Client: An aspartate on a helix of my target, a Sphingomonas aspartyl protease, meets both chains of an antibody Fv.

The target reads: MGGITGATSGKFVLMAATLLFHGRVDNAPTTIAIVPGAPQSAIGTRLANRIAHRDRVKIGIRAEYLYAPIAAVEPAPADSADLRIGQDILDAHPIEIDFPHHELRLLLPGEAARAERGMTAIPVTHQADGTMTVPLTLDAAPPTAAVLDLAHATAVTAPTVATAVMLGHSILKNVMVVHGASPSVGLGAFRDMRVIFDLGHDRIWVAP

The starting Fv reads: VH: EVQLVESGGGLVQPGGSLRLSCAASGFTSSEYSAHWVRQAPGKGLEWVGWIYMRSGNTDYADSVKGRFTISADTSKNTAYLQMNSLRAEDTAVYYCARKYSRFDYWGQGTLVTVSS VL: DIQMTQSPSSLSASVGDRVTITCRASQDVYFDLAWYQQKPGKAPKLLIYSASRLQSGVPSRFSGSGSGTDFTLTISSLQPEDFATYYCQQQSSFSYTFGQGTKVEIK

Backbone model:
């Protein structure tokens, strides 16, 4: 519980499937995107030049900080943002999102177990090619492995129509199944929930 | 299955050059960093340098700056360590490691011996 | 460069013992500290990342704690397969410096 400035929290704006918030990078005001499931964080070329980026950056959300060495320097790390936070940071700092109240926070490495207390786990399977799957149950059908793609706003895509949707052992309410060639689950599946994406530990935790 | 295989180690004279390869199989994304870590016989681990595969950004330990160069060929899923002006103290097993979020993928190492 | 100092450099222990290894950084490395196990002739194996997060497949008898400059790896009940050398590594800067190692030997 020491050495960092504490947990980060803040209000977010959701643009399609991108969680945007305003923070600071090495004290420069910065629009920051959080993209759960993205393999790496990336800093935009303009921001990197402005802060003379050579080492780790200090990422501020409200009055809290975290530090990360960000190796990727890219012209456009995310839509409308100069910094993208991916799994290099989020594996250590799982994101907790309260979608109904438009709040998020990045958990400290030791906080996850306390934050997850009382929530229902959805297991995540990491494939060798970097894709992730979750168990999807549609109506009375047996569970299938659905691709988890948190970069998409769609809730559930499947080759069949369904009215009842379950991820692992969690029943999802008010979720529309859109027709698609294979089963997939996007960020929209979680819009009415409090969720922790602890993908570094192969879990998504949900609460109503 | 994810695997990393180092190759190119061997015996070389001081002042000589050697190029190591780190070939990856089981994943195709270039959104990671590849690292070289060495271990002299009976000694601890020493970080050598890294490359971010997509953009080619690199950095090096002070002990090897100016002598070693890391490069990558993303079409072959391979990182390279070019070692020039080799010294006896560069004798070590050279590991490659890949970092997405953490160093959870390591090769088995290739031995470089610099014999004076 | 950030210097990493481990203590002790070696220790002897019996199966079932609680083992504690410490790592001190010369400057603040936040939570960006990993622990590795290495057996002779093998590549290092990741145990703990981000100071306290257990790597998948690592037994729960391993735990890590600390932040800033002082870090601890604990093995709650030593098993025969745990006799190895352990390394800490800071990942807070691009120099990715390792500690000098701690050898855990059978008593």
């Amino acid at each position: 519980m020491g050495g960092i400035t504490g947990a980060t929290s803040g209000k977010f704006v959701l643009m399609a499937a991108t969680l945007l918030f305003h923070g600071r990078v090495d004290n420069a005001p910065t629009t920051i995107a959080i993209v759960p499931g993205a393999p790496q964080s990336a800093i935009g070329t303009r921001l990197a030049n402005r802060i003379a980026h050579r080492d780790r950056v200090k990422i501020g959300i409200r009055a809290e900080y975290l530090y990360a060495p960000i190796a990727a320097v890219e012209p456009a790390p995310a839509d409308s943002a100069d910094l993208r936070i991916g799994q290099d940071i989020l594996d250590a700092h799982p994101i907790e999102i309260d979608f109904p109240h438009h709040e998020l926070r990045l958990l400290l490495p030791g906080e996850a177990a306390r934050a997850e207390r009382g929530m229902t786990a959805i297991p995540v399977t990491h494939q060798a090619d970097g894709t992730m799957t979750v168990p999807l149950t549609l109506d009375a059908a047996p569970p299938t492995a659905a691709v988890l793609d948190l970069a998409h706003a769609t809730a559930v895509t499947a080759p069949t129509v369904a009215t009842a949707v379950m991820l692992g052992h969690s029943i999802l309410k008010n979720v529309m199944v859109v027709h698609g060639a294979s089963p997939s689950v996007g960020l929209g599946a979680f819009r009415d929930m409090r969720v922790i994406f602890d993908l570094g530990h192969d879990r998504i935790w949900v609460a109503p | 299955e994810v695997q990393l295989v180092e190759s190119g180690g061997g015996l070389v004279q001081p002042g000589g050059s050697l190029r190591l390869s780190c070939a990856a199989s089981g994943f195709t994304s270039s959104e990671y960093s590849a690292h070289w870590v060495r271990q002299a016989p009976g000694k601890g681990l020493e970080w050598v340098g890294w490359i971010y595969m997509r953009s080619g950004n690199t950095d090096y330990a002070d002990s090897v700056k100016g002598r070693f160069t890391i490069s990558a060929d993303t079409s072959k899923n391979t990182a390279y360590l070019q070692m020039n002006s080799l010294r006896a103290e560069d004798t070590a097993v050279y590991y490659c490691a890949r970092k997405y979020s953490r160093f959870d993928y390591w090769g088995q190492g290739t031995l470089v011996t610099v014999s004076s | 460069d950030i210097q990493m100092t481990q203590s002790p450099s070696s220790l002897s222990a019996s199966v079932g013992d609680r083992v504690t290894i410490t790592c001190r950084a010369s400057q603040d490395v936040y939570f960006d500290l990993a622990w590795y196990q290495q057996k002779p002739g093998k590549a290092p194996k990741l145990l703990i990342y981000s100071a306290s997060r257990l790597q998948s497949g690592v037994p729960s008898r391993f735990s890590g704690s600390g932040s800033g400059t002082d870090f601890t790896l604990t093995i709650s009940s030593l098993q025969p397969e745990d006799f190895a050398t352990y390394y800490c590594q800071q990942q807070s800067s691009f120099s990715y410096t390792f500690g000098q190692g701690t050898k855990v030997e059978i008593k």

Consultant: That is Asp91. I prefix antibody residues H: or L:, leave target residues bare, and number each chain sequentially. Every structure and effect here is predicted, and none is measured.

Client: How does L:Phe94Tyr change affinity for the target?

Consultant: It probably lowers it sharply. L:Phe94, in CDR-L3, nestles among Arg54, Asp55, Pro69, Ile70 and Ala71. With tyrosine, no reliable complex emerges, so this largely nonpolar niche may have no place for a hydroxyl.

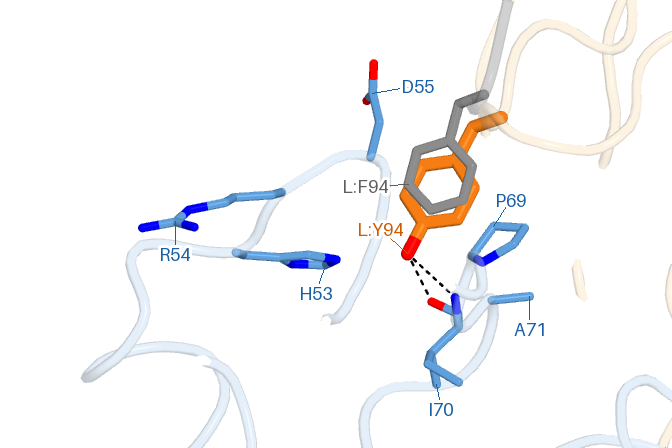
L:Phe94Tyr near Asp55, Pro69 and Ile70, with the old side chain gray, the new one orange and target residues blue. The close-ups each come from a single predicted structure, whose polar contacts are dashed; the text goes by what most predictions agree on, which may be fewer bonds.

Client: If L:Arg53Tyr went into the binder, would the complex be more or less stable?

Consultant: Much less stable, by prediction. This CDR-L2 arginine forms a salt bridge with Asp198, hydrogen bonds to His201 and the Asp91 backbone, and lies against Ala92, Pro94 and Pro109. The tyrosine candidate has no dependable placement, plausibly because it lacks that charge and flexible reach.

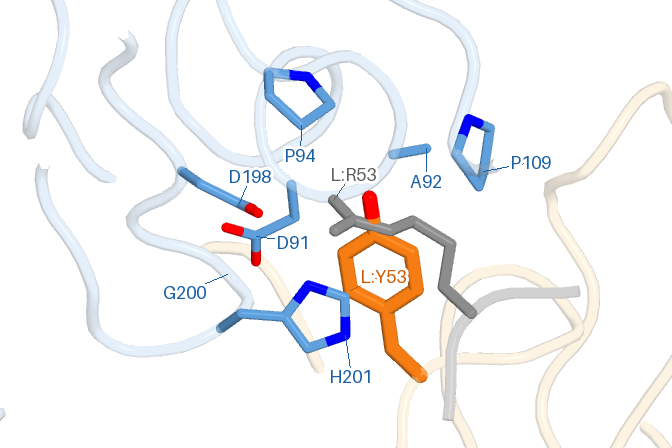
L:Arg53Tyr near Asp91, Asp198 and His201.

Client: Is H:Ser101Thr tolerated without loss of affinity?

Consultant: No, a large loss is predicted. H:Ser101, in CDR-H3, sits against Asp88 and hydrogen bonds to Asp91. Threonine keeps a hydroxyl, yet its binding arrangement is uncertain. Its extra methyl may crowd the helix.

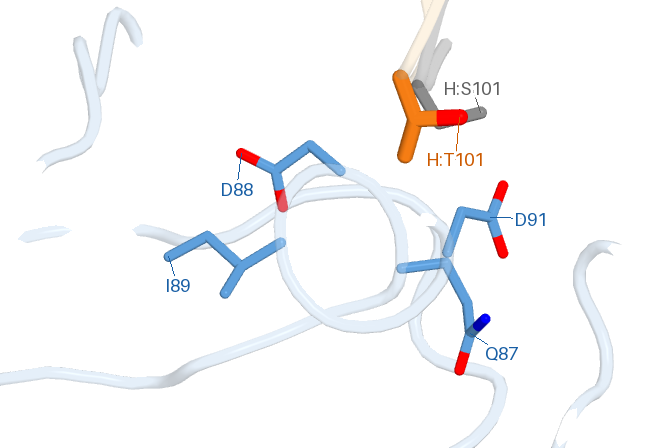
H:Ser101Thr laid onto the template's pose, near Asp88 and Asp91.

Client: Tell me whether the candidate with L:Asp32Ile and L:Ser92Ile gains or loses affinity.

Consultant: It loses predicted affinity. Position 32 only grazes Tyr67 either way. L:Ile92 touches Arg56 and Tyr67 but cannot make the serine's hydrogen bond to Arg56, while L:Tyr30 slips off Leu66 and His93. The missing bond may matter, though I cannot separate the two replacements.

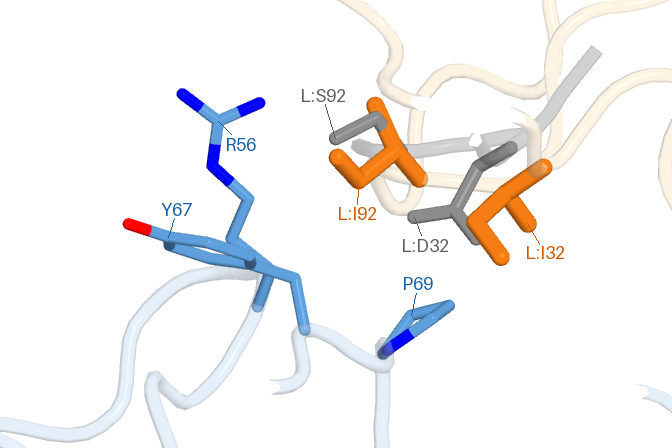
L:Asp32Ile and L:Ser92Ile near Arg56, Tyr67 and Pro69.

Client: Verdict on L:Tyr49Pro?

Consultant: Strongly detrimental in the predictions. This framework tyrosine leans on Asp91 and hydrogen bonds to His201. Proline cannot supply that bond and may distort the backbone leading into CDR-L2. The candidate finds no convincing fit.

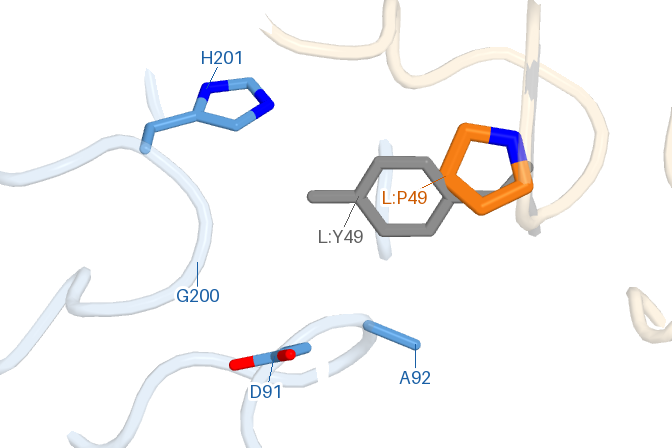
L:Tyr49Pro laid onto the template's pose, near Asp91 and His201.

Client: How does H:Tyr100Ser change affinity?

Consultant: It probably lowers it greatly. H:Tyr100 rests on Pro39 and has a backbone hydrogen bond with Gln40. Serine leaves the complex poorly defined, suggesting that the ring supports this contact or the shape of CDR-H3.

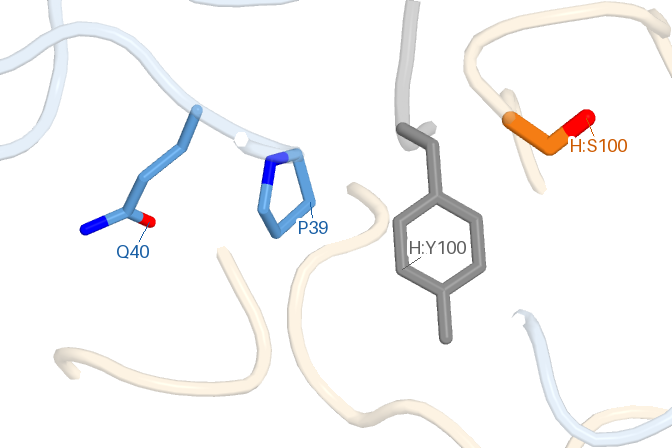
H:Tyr100Ser near Pro39 and Gln40.

Client: With L:Tyr30Phe and L:Tyr49Glu, would the complex be more or less stable?

Consultant: It is modelled as far less stable. L:Tyr30 contacts Ile4, Leu66, Tyr67 and His93, and phenylalanine keeps its ring. Glutamate at 49 would put negative charge near Asp91, a possible repulsion. Without a trustworthy structure or separate candidates, neither replacement can take the blame.

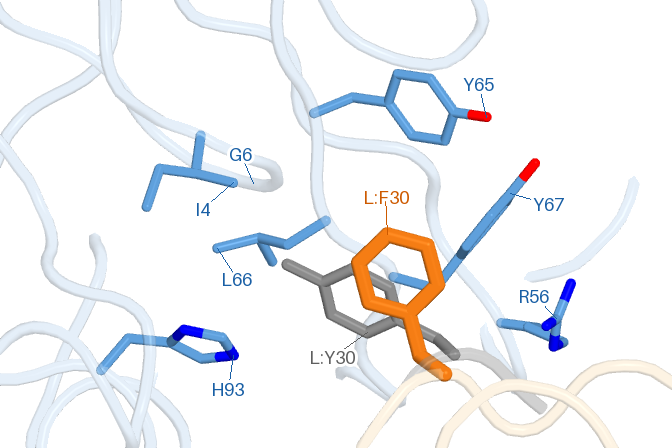
L:Tyr30Phe near Ile4, Leu66, Tyr67 and His93.

Client: Is H:Ser101Tyr tolerated?

Consultant: No, predicted affinity drops steeply. A bulky ring replaces the small partner of Asp88 and Asp91, and no secure arrangement results. Together with threonine, this suggests little spare room beside the helix.

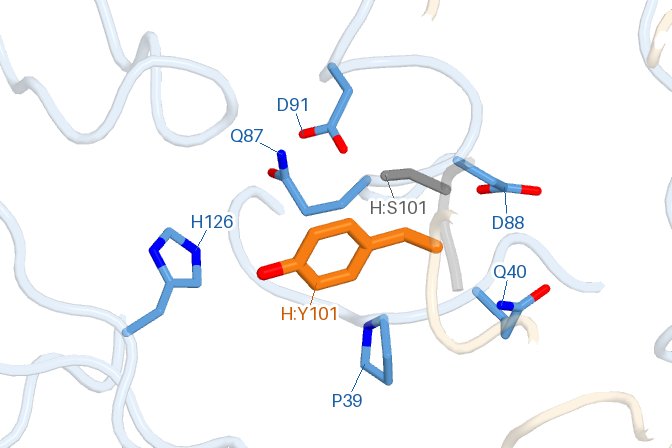
H:Ser101Tyr near Gln87, Asp88 and Asp91.

Client: Does the H:Arg102Trp candidate gain or lose affinity?

Consultant: It is expected to lose a great deal. H:Arg102 forms a salt bridge with Asp91, which neutral tryptophan cannot reproduce. Its position on the target becomes uncertain, consistent with a need for positive charge here.

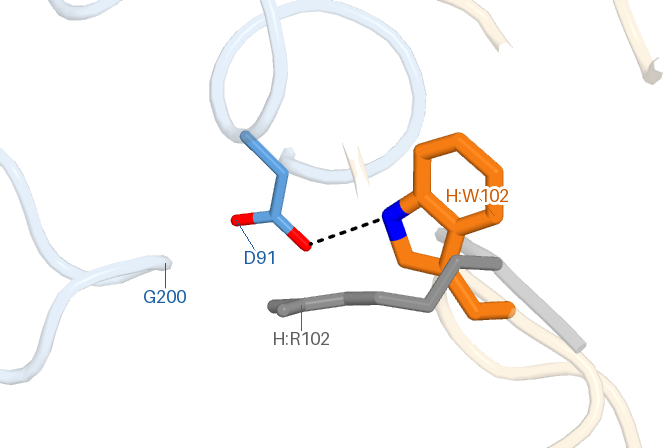
H:Arg102Trp near Asp91 and Gly200.

Client: Verdict on L:Phe94His?

Consultant: Very detrimental, as modelled. Histidine keeps the contact and backbone hydrogen bond with Asp55 but loses Arg54, Pro69, Ile70 and Ala71. The salt bridge from H:Arg54 to Glu74 also disappears. As with tyrosine, a more polar ring seems ill suited to this niche.

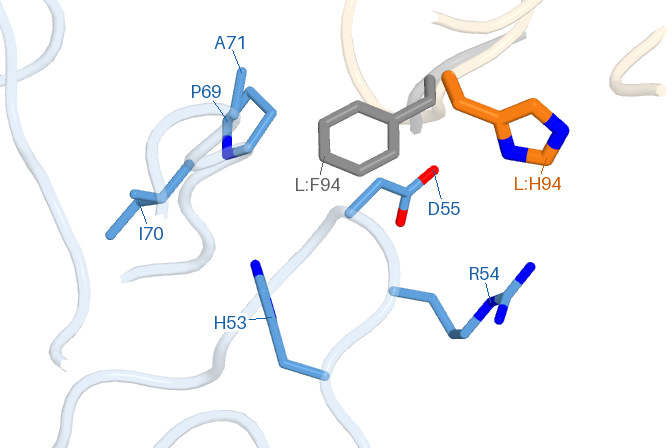
L:Phe94His near Asp55, Pro69, Ile70 and Ala71.

Client: How do L:Tyr30Ser and L:Phe31Tyr together change affinity?

Consultant: They probably raise it, and this candidate becomes the template. L:Ser30 gives up the ring's contacts and merely brushes Tyr65, Leu66 and Tyr67. L:Tyr31 lies on Leu108 and Pro109, as phenylalanine did. Nearby, L:Asp28 gains a hydrogen bond to Tyr65 and contact with Tyr67, although L:Tyr49 loses touch with Asp91. CDR-L1 may settle better against that strand, but the credit belongs to the pair.

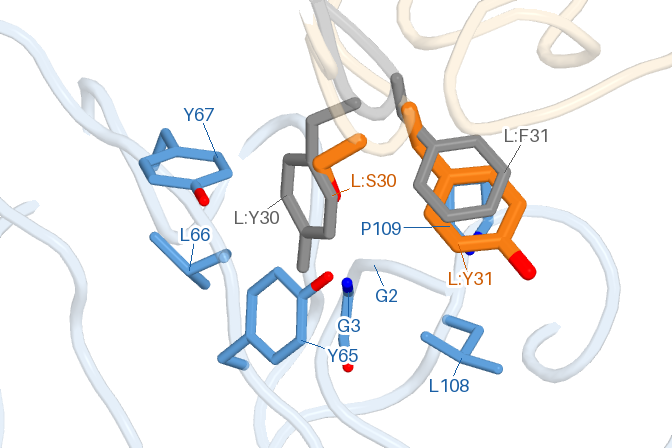
L:Tyr30Ser and L:Phe31Tyr near Tyr65, Tyr67, Leu108 and Pro109.

Client: If H:Tyr32Leu went in, would the complex be more or less stable?

Consultant: Less stable, the predictions say. Neither side chain at this CDR-H1 position keeps contact with the target, so the effect looks indirect. H:Arg102 gains contact with Gly200, but H:Ser101 leaves Asp88 and L:Tyr49 loses its bond to His201. The tyrosine may brace neighboring loops.

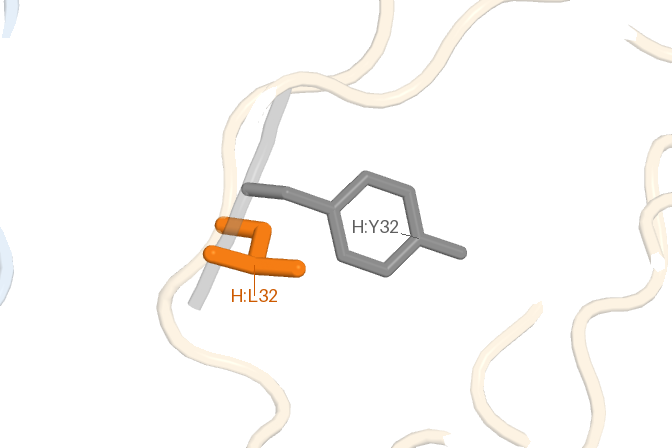
H:Tyr32Leu, with no target residue close enough to draw.

Client: Is L:Ser30Asn tolerated without loss of affinity?

Consultant: Yes, and predicted affinity even improves, so it enters the template. Where serine only skimmed the strand, asparagine hydrogen bonds to the Tyr65 backbone. Its longer amide apparently supplies the necessary reach.

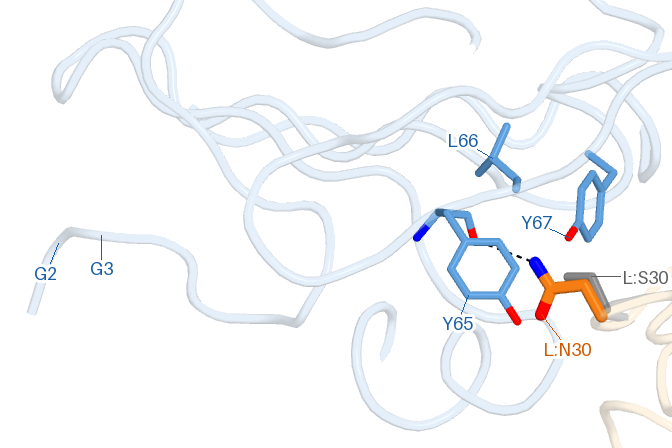
L:Ser30Asn near Tyr65, Leu66 and Tyr67.

Client: Tell me whether the H:Ser29Arg candidate gains or loses affinity.

Consultant: It gains computed affinity and becomes the template. Serine hardly reaches Asp129, whereas arginine extends from CDR-H1 along Pro39, Asp129 and Gly130. Its charge may suit the aspartate, though no salt bridge appears. An unfavorable approach between H:Arg54 and the target's Arg84 also goes away.

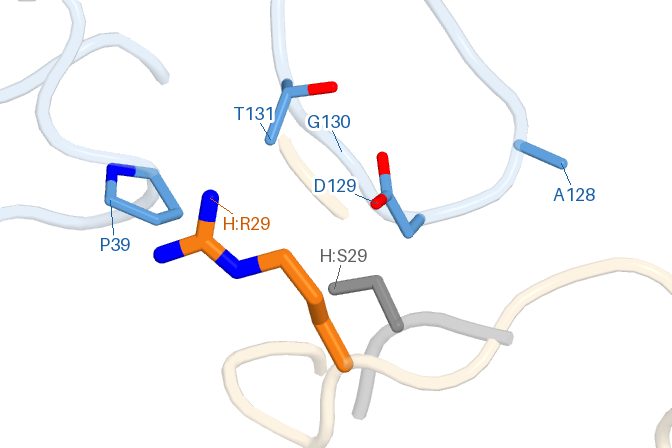
H:Ser29Arg near Pro39, Asp129 and Gly130.

Client: Verdict on H:Arg29Leu?

Consultant: Predicted to be severely detrimental. Leucine holds none of arginine's contacts. H:Thr28 gains a hydrogen bond to the Ala128 backbone, but H:Glu31 leaves Pro39 and H:Tyr52 leaves Ala71 and Ala72. Like serine, leucine is shorter and uncharged, so reach, charge or both may matter.

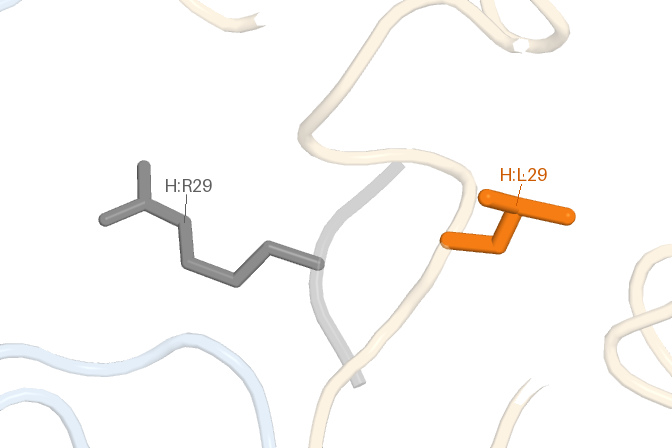
H:Arg29Leu with the template laid onto the new pose, and no target residue close enough to draw.

Client: Which design comes out best overall?

Consultant: The template carrying H:Ser29Arg, L:Tyr30Asn and L:Phe31Tyr. It is predicted to bind far better than the starting Fv, with a confidently modelled interface.

Its sequence is: VH: EVQLVESGGGLVQPGGSLRLSCAASGFTRSEYSAHWVRQAPGKGLEWVGWIYMRSGNTDYADSVKGRFTISADTSKNTAYLQMNSLRAEDTAVYYCARKYSRFDYWGQGTLVTVSS VL: DIQMTQSPSSLSASVGDRVTITCRASQDVNYDLAWYQQKPGKAPKLLIYSASRLQSGVPSRFSGSGSGTDFTLTISSLQPEDFATYYCQQQSSFSYTFGQGTKVEIK

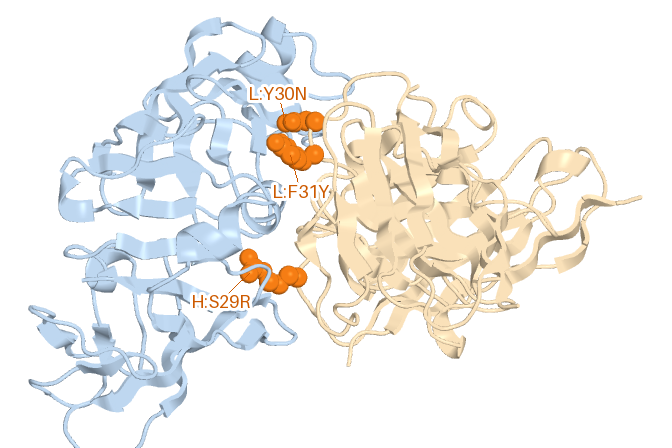
The whole final complex, with the target pale blue, the binder pale orange and side chains that differ from the start as orange spheres.

Client: What does this target want from a binder?

Consultant: The predictions favor positive charge facing its aspartates: H:Arg102 at Asp91, L:Arg53 at Asp198 and the long H:Arg29 beside Asp129. They favor small, polar H:Ser101 against the helix, nonpolar L:Phe94 beside Pro69 and Ile70, and tyrosines at H:100 near Gln40 and L:49 near His201. In CDR-L1 they prefer L:Asn30 reaching the Tyr65 backbone, with an aromatic ring at L:31 over Leu108 and Pro109.

They argue against swapping those arginines for aromatic or greasy side chains, enlarging H:101, making the L:94 ring more polar, or pairing isoleucines at L:32 and L:92. They also favor keeping H:Tyr32, even though it has no lasting contact with the target.